The target is 7-cyano-7-deazaguanine synthase from Actinomycetes.

Target sequence: MPESPVEADPFSAVVVLSGGMDSTTLLAHYAMLRYRLTAVTVDYGQRHRREIDAARTIAGHYGAEHHVVDLSGIGVLLGGSALTDSEVDVPSGHYAEESMRATVVPNRNAILANVAVGAAVARQAGIVALGMHAGDHFVYPDCRPAFVEALDGLVRVANEGFATPRVEAPFIHWSKTDIARYGSRLEAPLDKSWSCYRGGELHCGTCGTCYERREAFRDADVPDPTEYLDAATEFAAP

Starting minibinder sequence: QEEDEEEIVIKLLRELLEEAKLIGGLSEEARWLIKAFADADDPEEALKRLEKFMDLLQEYRERKEARR

This is the structural model for those sequences.
Amino acid sequence: MPESPVEADPFSAVVVLSGGMDSTTLLAHYAMLRYRLTAVTVDYGQRHRREIDAARTIAGHYGAEHHVVDLSGIGVLLGGSALTDSEVDVPSGHYAEESMRATVVPNRNAILANVAVGAAVARQAGIVALGMHAGDHFVYPDCRPAFVEALDGLVRVANEGFATPRVEAPFIHWSKTDIARYGSRLEAPLDKSWSCYRGGELHCGTCGTCYERREAFRDADVPDPTEYLDAATEFAAP
Amino acid sequence: QEEDEEEIVIKLLRELLEEAKLIGGLSEEARWLIKAFADADDPEEALKRLEKFMDLLQEYRERKEARR
Repeated sequence: MPESPVEADPFSAVVVLSGGMDSTTLLAHYAMLRYRLTAVTVDYGQRHRREIDAARTIAGHYGAEHHVVDLSGIGVLLGGSALTDSEVDVPSGHYAEESMRATVVPNRNAILANVAVGAAVARQAGIVALGMHAGDHFVYPDCRPAFVEALDGLVRVANEGFATPRVEAPFIHWSKTDIARYGSRLEAPLDKSWSCYRGGELHCGTCGTCYERREAFRDADVPDPTEYLDAATEFAAP
Repeated sequence: QEEDEEEIVIKLLRELLEEAKLIGGLSEEARWLIKAFADADDPEEALKRLEKFMDLLQEYRERKEARR
């Protein structure tokens, strides 16, 4: 083993960039801080590819080194989610507990994060950044503070003797509204981000994540930059 | 105007977070500062919040130097 590890660069970040508004704001955050940016987008067999296209555009906006990692071969193992299985309907309307469960992809954040950790160790980057927030905690165990803490501990153990990154989740206690406000304040290219689960030319406006997106901008009291196929105003009422 | 004030606040925010990173051990305080900035209604309010963090940073700096 090396006698003393090389220290990781505290101003180099590997950002998990999924192409939605949360990961876009996350990249904008580290760009504002003038970090050396590596953006990692994982193709795990998403039902549609609009998020990946959005991620390419967003990474390009910030001049980030960008890698799309093809893990789509695991899609057969992850079947049964509306996000990965074309035979499972995408729920419409505001999320209810039951409809949110249709969108669970098993172990997703652990898979994405550990790909990014490998990239960070190889680059001696000091940060692996994840964009999960409080709104995800209810349904998604791999979005909770306890998960981030466990992952950071795992990273330290698994990479002992290397330049080991820290796991950061700056928005872990934030609402989607907080993220919309911050991203807008940073002038992040939120209009280039993609949230819709249906993958058409425009955001459908009716799936749970489109509803969440509209609600976030409305509650943040900032202009929603998104063009929706369905512009129904009743969508905003609780 | 307000746009110019925002640029000044963002520059200060960046500088404070960079110093906090270099000092080390301030991860929770840095997260607090980011949220405090994000929640401020205007640049004047944001500046007040950043000024509180400047005091904290100075205290940590002094403690770290005293341990050398």

Nothing here was measured: every structure and outcome is a computed prediction.

## Variant 1

Is Leu17Tyr a gain or a loss for binding? A large loss, by prediction. Leu17, in the binder's first helix, rests against the target's Leu33. Tyrosine keeps that contact and hydrogen-bonds to the target's His29, but the binder shifts, giving up its Glu6 salt bridge to Arg185 and its first-helix contacts from Leu13 and Arg14 to Met32. The ring may be too bulky here. The starting design remains the baseline.

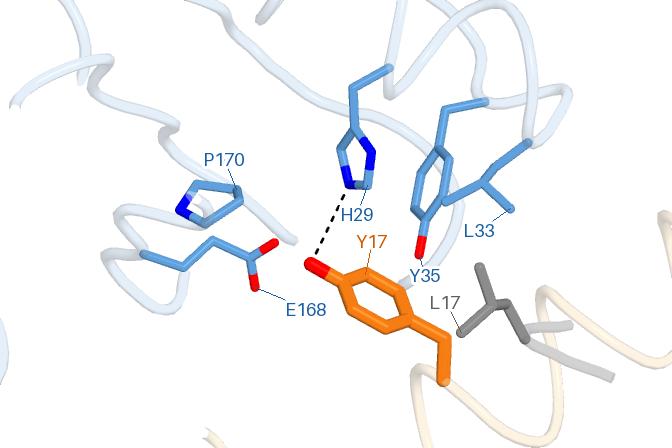
Leu17Tyr near the target's His29 and Leu33, with the old side chain gray, the new one orange and target residues blue. In every panel, a dashed line is a polar contact in that particular model; the discussion ignores those that don't recur across predictions.

## Variant 2

Does Glu18Arg weaken binding? No, binding is predicted to be stronger. Glu18, in the first helix, lies against the target's Phe11. Arginine does too, and also hydrogen-bonds to the backbone of the target's Leu33. Unlike glutamate, it can donate to a carbonyl oxygen, which probably helps. This variant becomes the baseline.

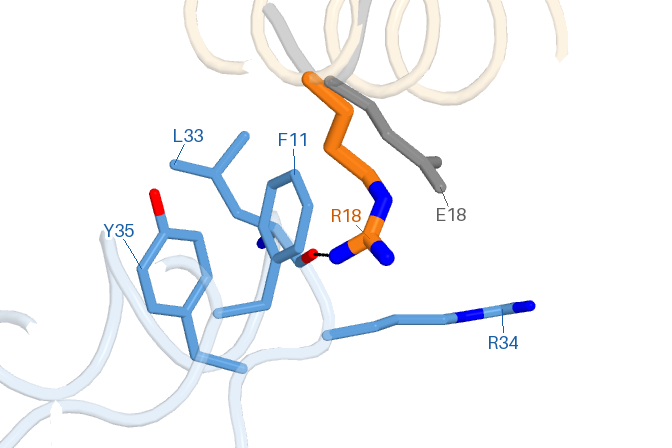
Glu18Arg beside the target's Phe11 and Leu33.

## Variant 3

Leu13Met, Lys21Gln and Ser27Arg: keep or toss? Either, since predicted binding hardly moves. Arg27 reaches from the second helix, where serine made no lasting contact, to form salt bridges with the target's Glu149, Asp152 and Glu168. Gln21 trades lysine's Glu168 bridge for hydrogen bonds with Gly126 and Arg166, while residue 13 moves from the target's Met32 to Leu33. The binder shifts, losing its Glu6 bridge, and gains and losses apparently cancel. The baseline stays.

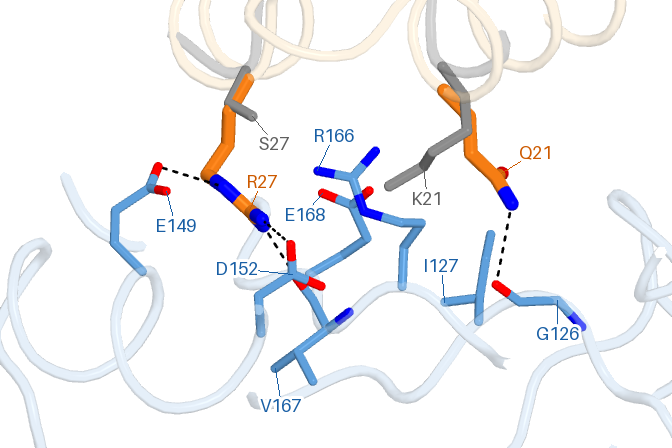
Lys21Gln and Ser27Arg near the target's Glu149, Asp152, Arg166 and Glu168, with the old binder overlaid on the new pose.

## Variant 4

Do Lys21Gln, Ala40Thr and Lys64Gln add up to a gain or a loss? A heavy predicted loss, and they are dropped. In the baseline, Lys21 pairs with the target's Glu168, the backbone of loop residue Ala40 hydrogen-bonds to the target's Arg185, and Lys64 has no regular partner. The variant cannot be placed reliably, and no single mutation can be blamed from this result.

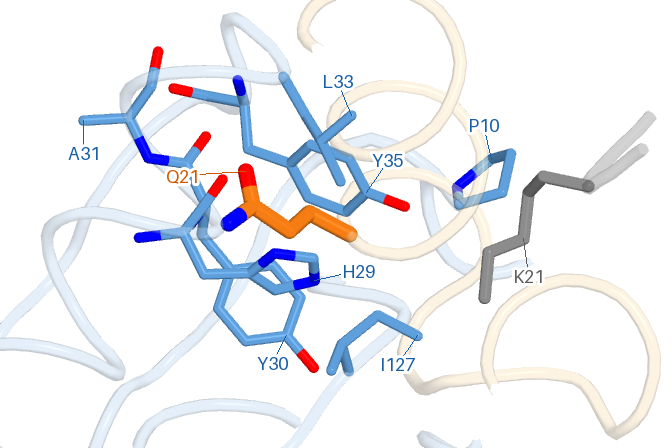
Lys21Gln near the target's Pro10 and Ile127, with the variant overlaid on the baseline's pose.

## Variant 5

Does Ala40Thr alone make a weaker binder? Yes, far weaker in the prediction, again with no trustworthy placement. This mutation would suffice to explain the previous result. Because Ala40 meets the target's Arg185 through its backbone, a branched side chain may disturb the loop shape that presents it. Alanine stays.

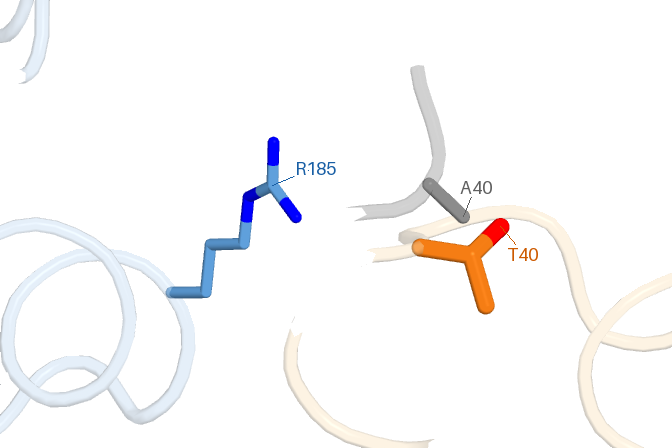
Ala40Thr beside the target's Arg185.

## Variant 6

Ile34Thr: keep or toss? Toss, as modelled binding worsens. Ile34, in the second helix, nestles against the target's His29, Trp174 and Tyr182. The smaller, more polar threonine reaches only His29, and the binder's Arg18 loses its hydrogen bond. In this pose, the aromatic patch seems to need isoleucine's nonpolar bulk.

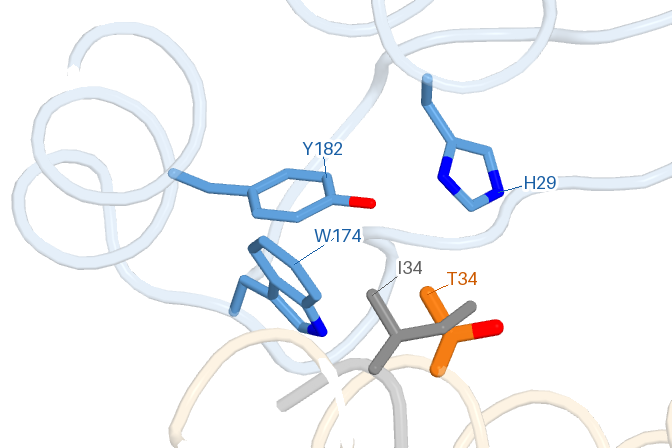
Ile34Thr among the target's His29, Trp174 and Tyr182.

## Variant 7

Would you call Ala40Gln a gain or a loss? Seemingly a large loss in predicted binding, so it is discarded. No dependable arrangement emerges to replace the one where Ala40 meets the target's Arg185. Glutamine lacks threonine's branch near the backbone, so size or polarity is a likelier problem than branching alone.

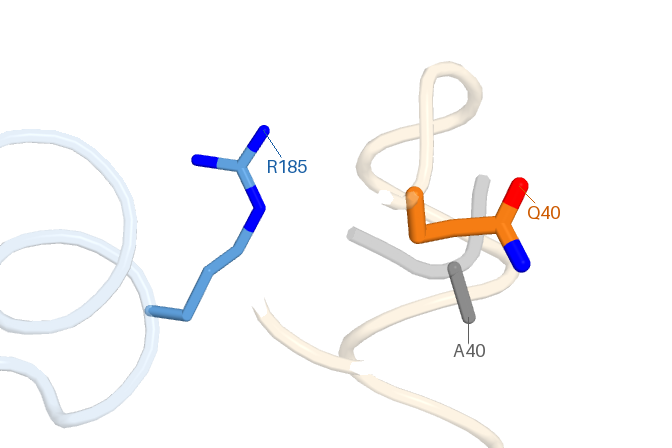
Ala40Gln beside the target's Arg185.

## Variant 8

Do Leu22Met, Asp39Ser and Ala40Arg weaken binding? Yes, severely, according to the model. Leu22 touched the target's Phe11, Asp39 paired with its Arg181 despite sitting near its Asp178, and Ala40 bonded to its Arg185. The binder now sits differently, and none of the replacements holds a contact. Enlarging residue 40 is a suspect, though not isolated here. The baseline stays.

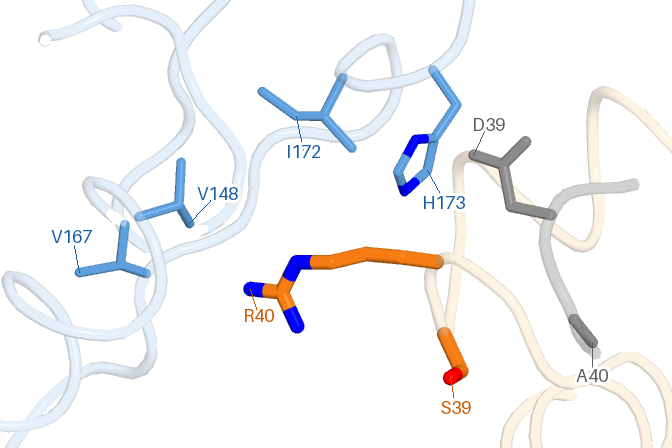
Ala40Arg and Asp39Ser with the target's Ile172 and His173, with the old binder overlaid on the new pose.

## Variant 9

Ile34Glu, Asp39Tyr and Ala40Gln: keep or toss? Toss, for predicted binding falls sharply and the placement is uncertain. Glu34 would put a charge against the target's Trp174 and Tyr182, and Tyr39 cannot form aspartate's salt bridge with Arg181. Yet Ala40Gln is very damaging alone, so the cost of the other two is unknown.

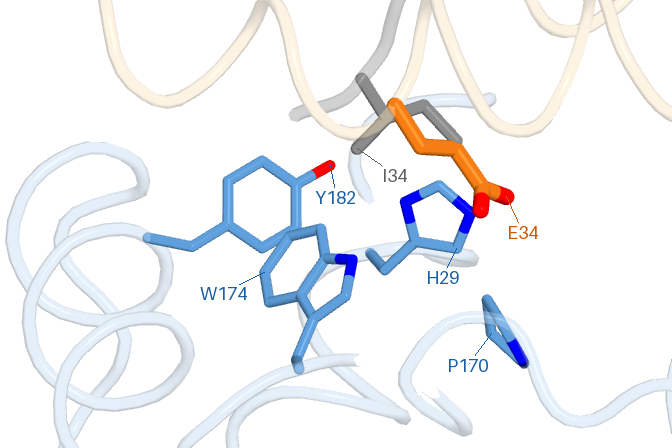
Ile34Glu near the target's His29, Trp174 and Tyr182, with the variant overlaid on the baseline's pose.

## Variant 10

Is Asp42Trp a gain or a loss? The model indicates a large loss. Asp42, in the loop after the second helix, only grazes the target's Arg185. Tryptophan presses against it, but the binder's Glu6 and Phe37 both lose hold of that arginine. The big ring plausibly displaces more useful partners. Aspartate is retained.

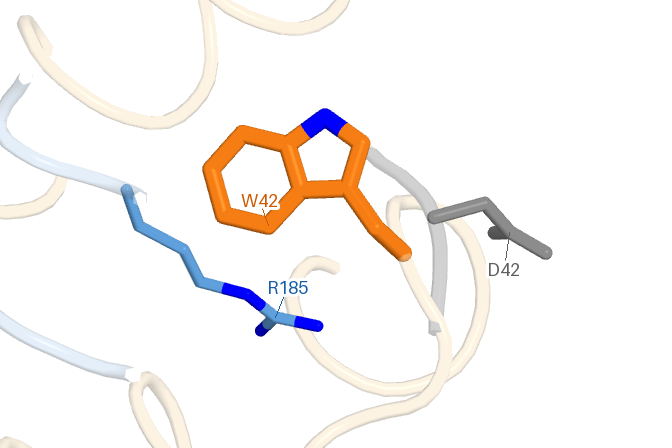
Asp42Trp beside the target's Arg185.

## Variant 11

Do Lys21Gln, Ser27Arg and Pro43Leu make a weaker binder? No, a stronger one is predicted, and it becomes the baseline. Where serine had no partner, Arg27 again bridges to the target's acidic Glu149, Asp152 and Glu168 and hydrogen-bonds to the Val167 backbone, despite the nearby positive Arg166. Gln21 leaves lysine's Glu168 bridge behind and bonds to Arg166 through its own backbone. As the binder shifts, its Glu7 pairs with the target's Arg34, and its Glu6 releases Arg185.

Neither proline nor leucine at third-helix position 43 holds the target. Compared with variant 3, this one keeps Leu13 and adds Leu43, and the contacts do not reveal which difference matters.

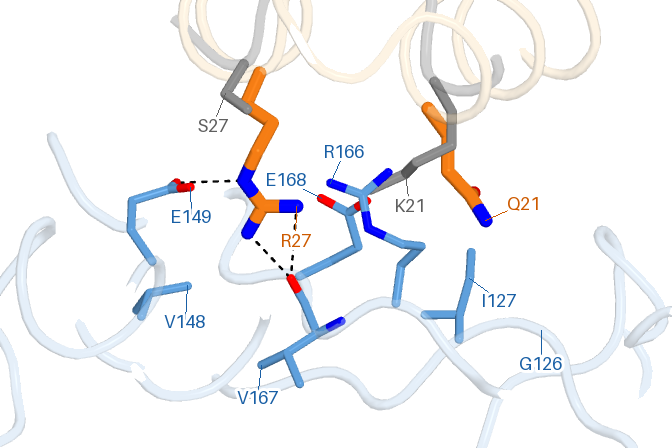
Lys21Gln and Ser27Arg near the target's Glu149, Arg166, Val167 and Glu168, with the old binder overlaid on the new pose.

## Variant 12

Arg14Lys, Glu28Gln and Ala38Val: keep or toss? Toss, because computed binding is much worse. Arg14 lay against the target's Phe11, Leu33 and Tyr35 and bonded to the Leu33 backbone, whereas lysine keeps only Phe11. Gln28 touches the target's His173 without glutamate's hydrogen bond. Val38 loses alanine's contact with the target's Trp174 and backbone bond to Arg185. The binder shifts, pulling Arg27 off Glu149. These conservative-looking mutations cannot be judged separately.

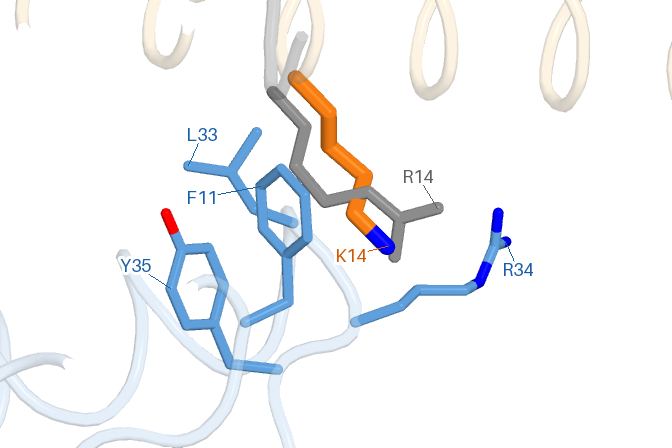
Arg14Lys near the target's Phe11, Leu33 and Tyr35.

## Variant 13

Are Arg14Phe, Gln21Asp and Asp41Tyr a gain or a loss? A large predicted loss, with no convincing bound arrangement. Phe14 cannot donate arginine's hydrogen bond to the target's Leu33, Asp21 brings a negative charge near its Glu168, and Tyr41 forfeits aspartate's salt bridge with its Arg185. Any of these could contribute. The baseline stays.

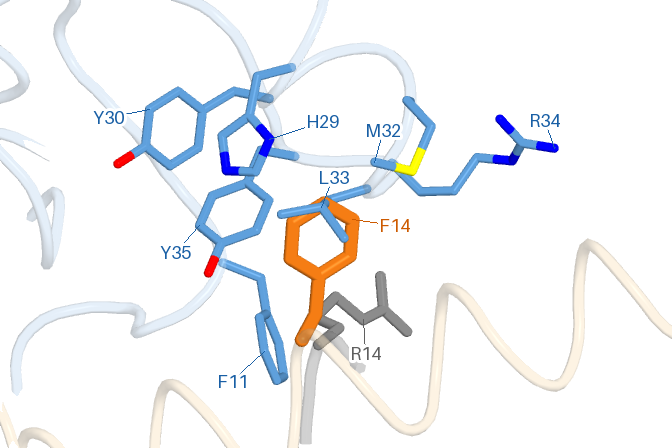
Arg14Phe near the target's Phe11, Leu33 and Tyr35, with the variant overlaid on the baseline's pose.

## Variant 14

Does Arg31Ala weaken binding? Yes, it is expected to. Arg31, in the second helix, pairs with the target's Glu149 and lies along its Ile172. Alanine merely brushes that surface, and the binder's Arg27 also loses its bridge to Glu168. A long, positive side chain seems to suit this acidic patch and may steady its neighbor. Arginine stays.

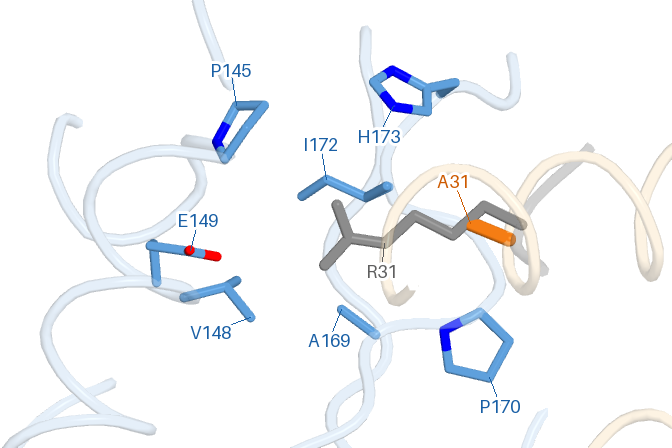
Arg31Ala near the target's Glu149, Pro170, Ile172 and His173.

## Variant 15

Ile34Thr on the present baseline: keep or toss? Either, as predicted binding is about unchanged, and isoleucine stays. Ile34 now rests on the target's His29, Pro170 and Trp174, which threonine only skims. The same mutation hurt in variant 6, so its cost depends on context. Perhaps the shifted pose and the Arg27 salt bridges leave less resting on this position.

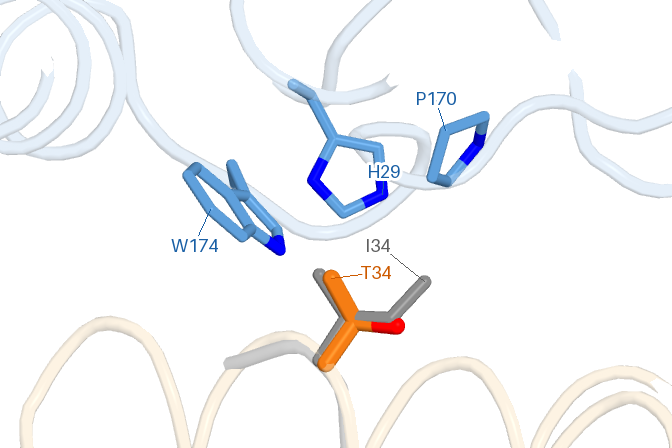
Ile34Thr among the target's His29, Pro170 and Trp174.

## Variant 16

Is Val9Ile a gain or a loss? Seemingly neither, a wash in the model. Neither side chain at this first-helix position stays in touch with the target, so the extra carbon probably has little to affect. Valine remains.

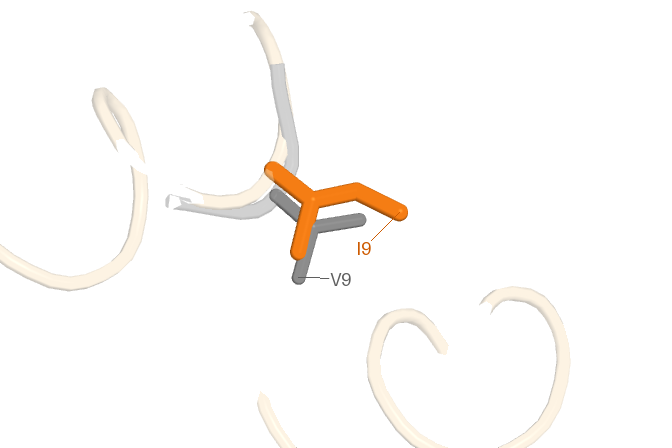
Val9Ile, with no target residue close enough to be drawn.

## Variant 17

Does Arg14Asn make a weaker binder? Yes, much weaker by prediction, with no reliable placement, so arginine stays. Asparagine can donate hydrogen bonds, but is probably too short to lie across the target's Phe11 and Tyr35 while reaching the Leu33 backbone. Here the importance of Arg14 shows without accompanying mutations.

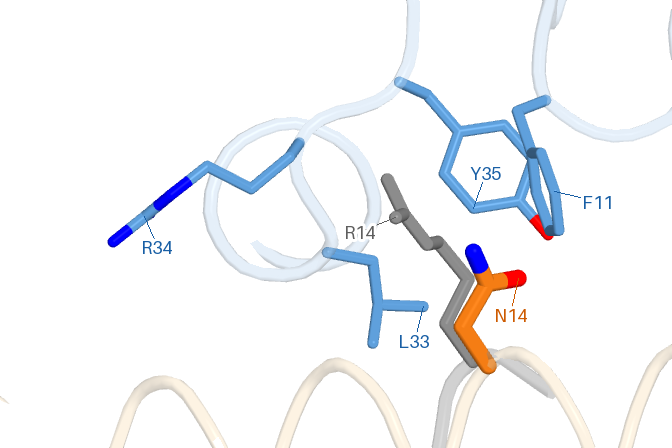
Arg14Asn near the target's Phe11, Leu33 and Tyr35, with the variant overlaid on the baseline's pose.

## Variant 18

Leu13Thr, Arg31Glu and Ala38Ile: keep or toss? Toss, since modelled binding drops steeply and the binder's position is unresolved. Thr13 offers the target's Leu33 less nonpolar surface, Glu31 would face its like-charged Glu149, and Ile38 may crowd its Trp174 and Tyr182 where alanine fits. The individual costs cannot be separated.

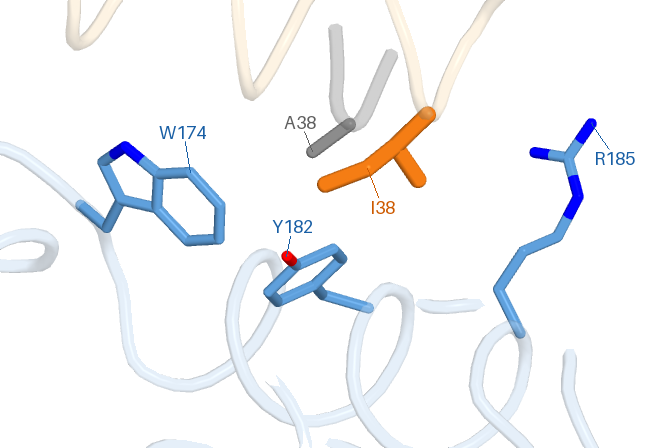
Ala38Ile near the target's Trp174, Tyr182 and Arg185.

## What the predictions favor

The best design is variant 11, which carries Glu18Arg, Lys21Gln, Ser27Arg and Pro43Leu. It is predicted to bind better than the starting design, with a confidently modelled interface.

Final sequence: QEEDEEEIVIKLLRELLREAQLIGGLREEARWLIKAFADADDLEEALKRLEKFMDLLQEYRERKEARR

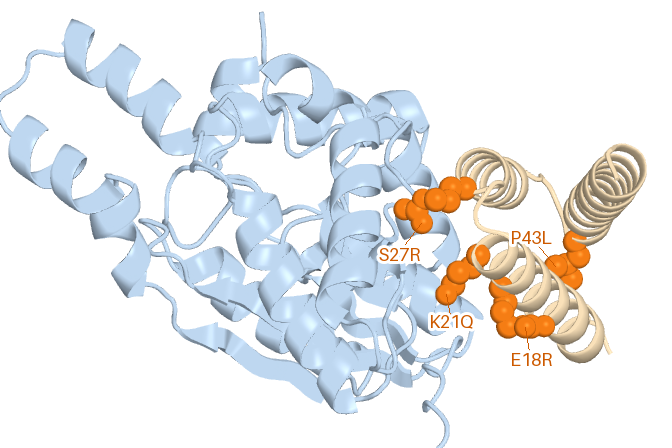
The final complex, with the target pale blue, the binder pale orange and side chains that differ from the start as orange spheres.

Along the binder's first helix, the predictions favor arginine at 14 and 18, long enough to lie against the target's Phe11 and offer hydrogen bonds to nearby backbone. Ile10 and Leu13 cover the target's Met32 and Leu33, and leucine is preferred to tyrosine at 17.

On the second helix, they favor positive side chains facing the target's acids: Arg27 at Glu149, Asp152 and Glu168, Arg31 at Glu149, and Lys35 at Asp178. Arg27 was only tested alongside Gln21, and Lys35 was never varied. The binder's nonpolar Ile34, Phe37 and Ala38 cover the patch around the target's Trp174 and Tyr182, although the final pose tolerates threonine at 34.

The target's Arg185 is met by the backbones of the binder's Ala38 and Ala40 and by the charge of Asp41. The predictions argue against enlarging Ala40, placing tryptophan at 42, or shortening Arg14 or Arg31. Enlarging Ala38 also looks risky, though it was only tried with other mutations.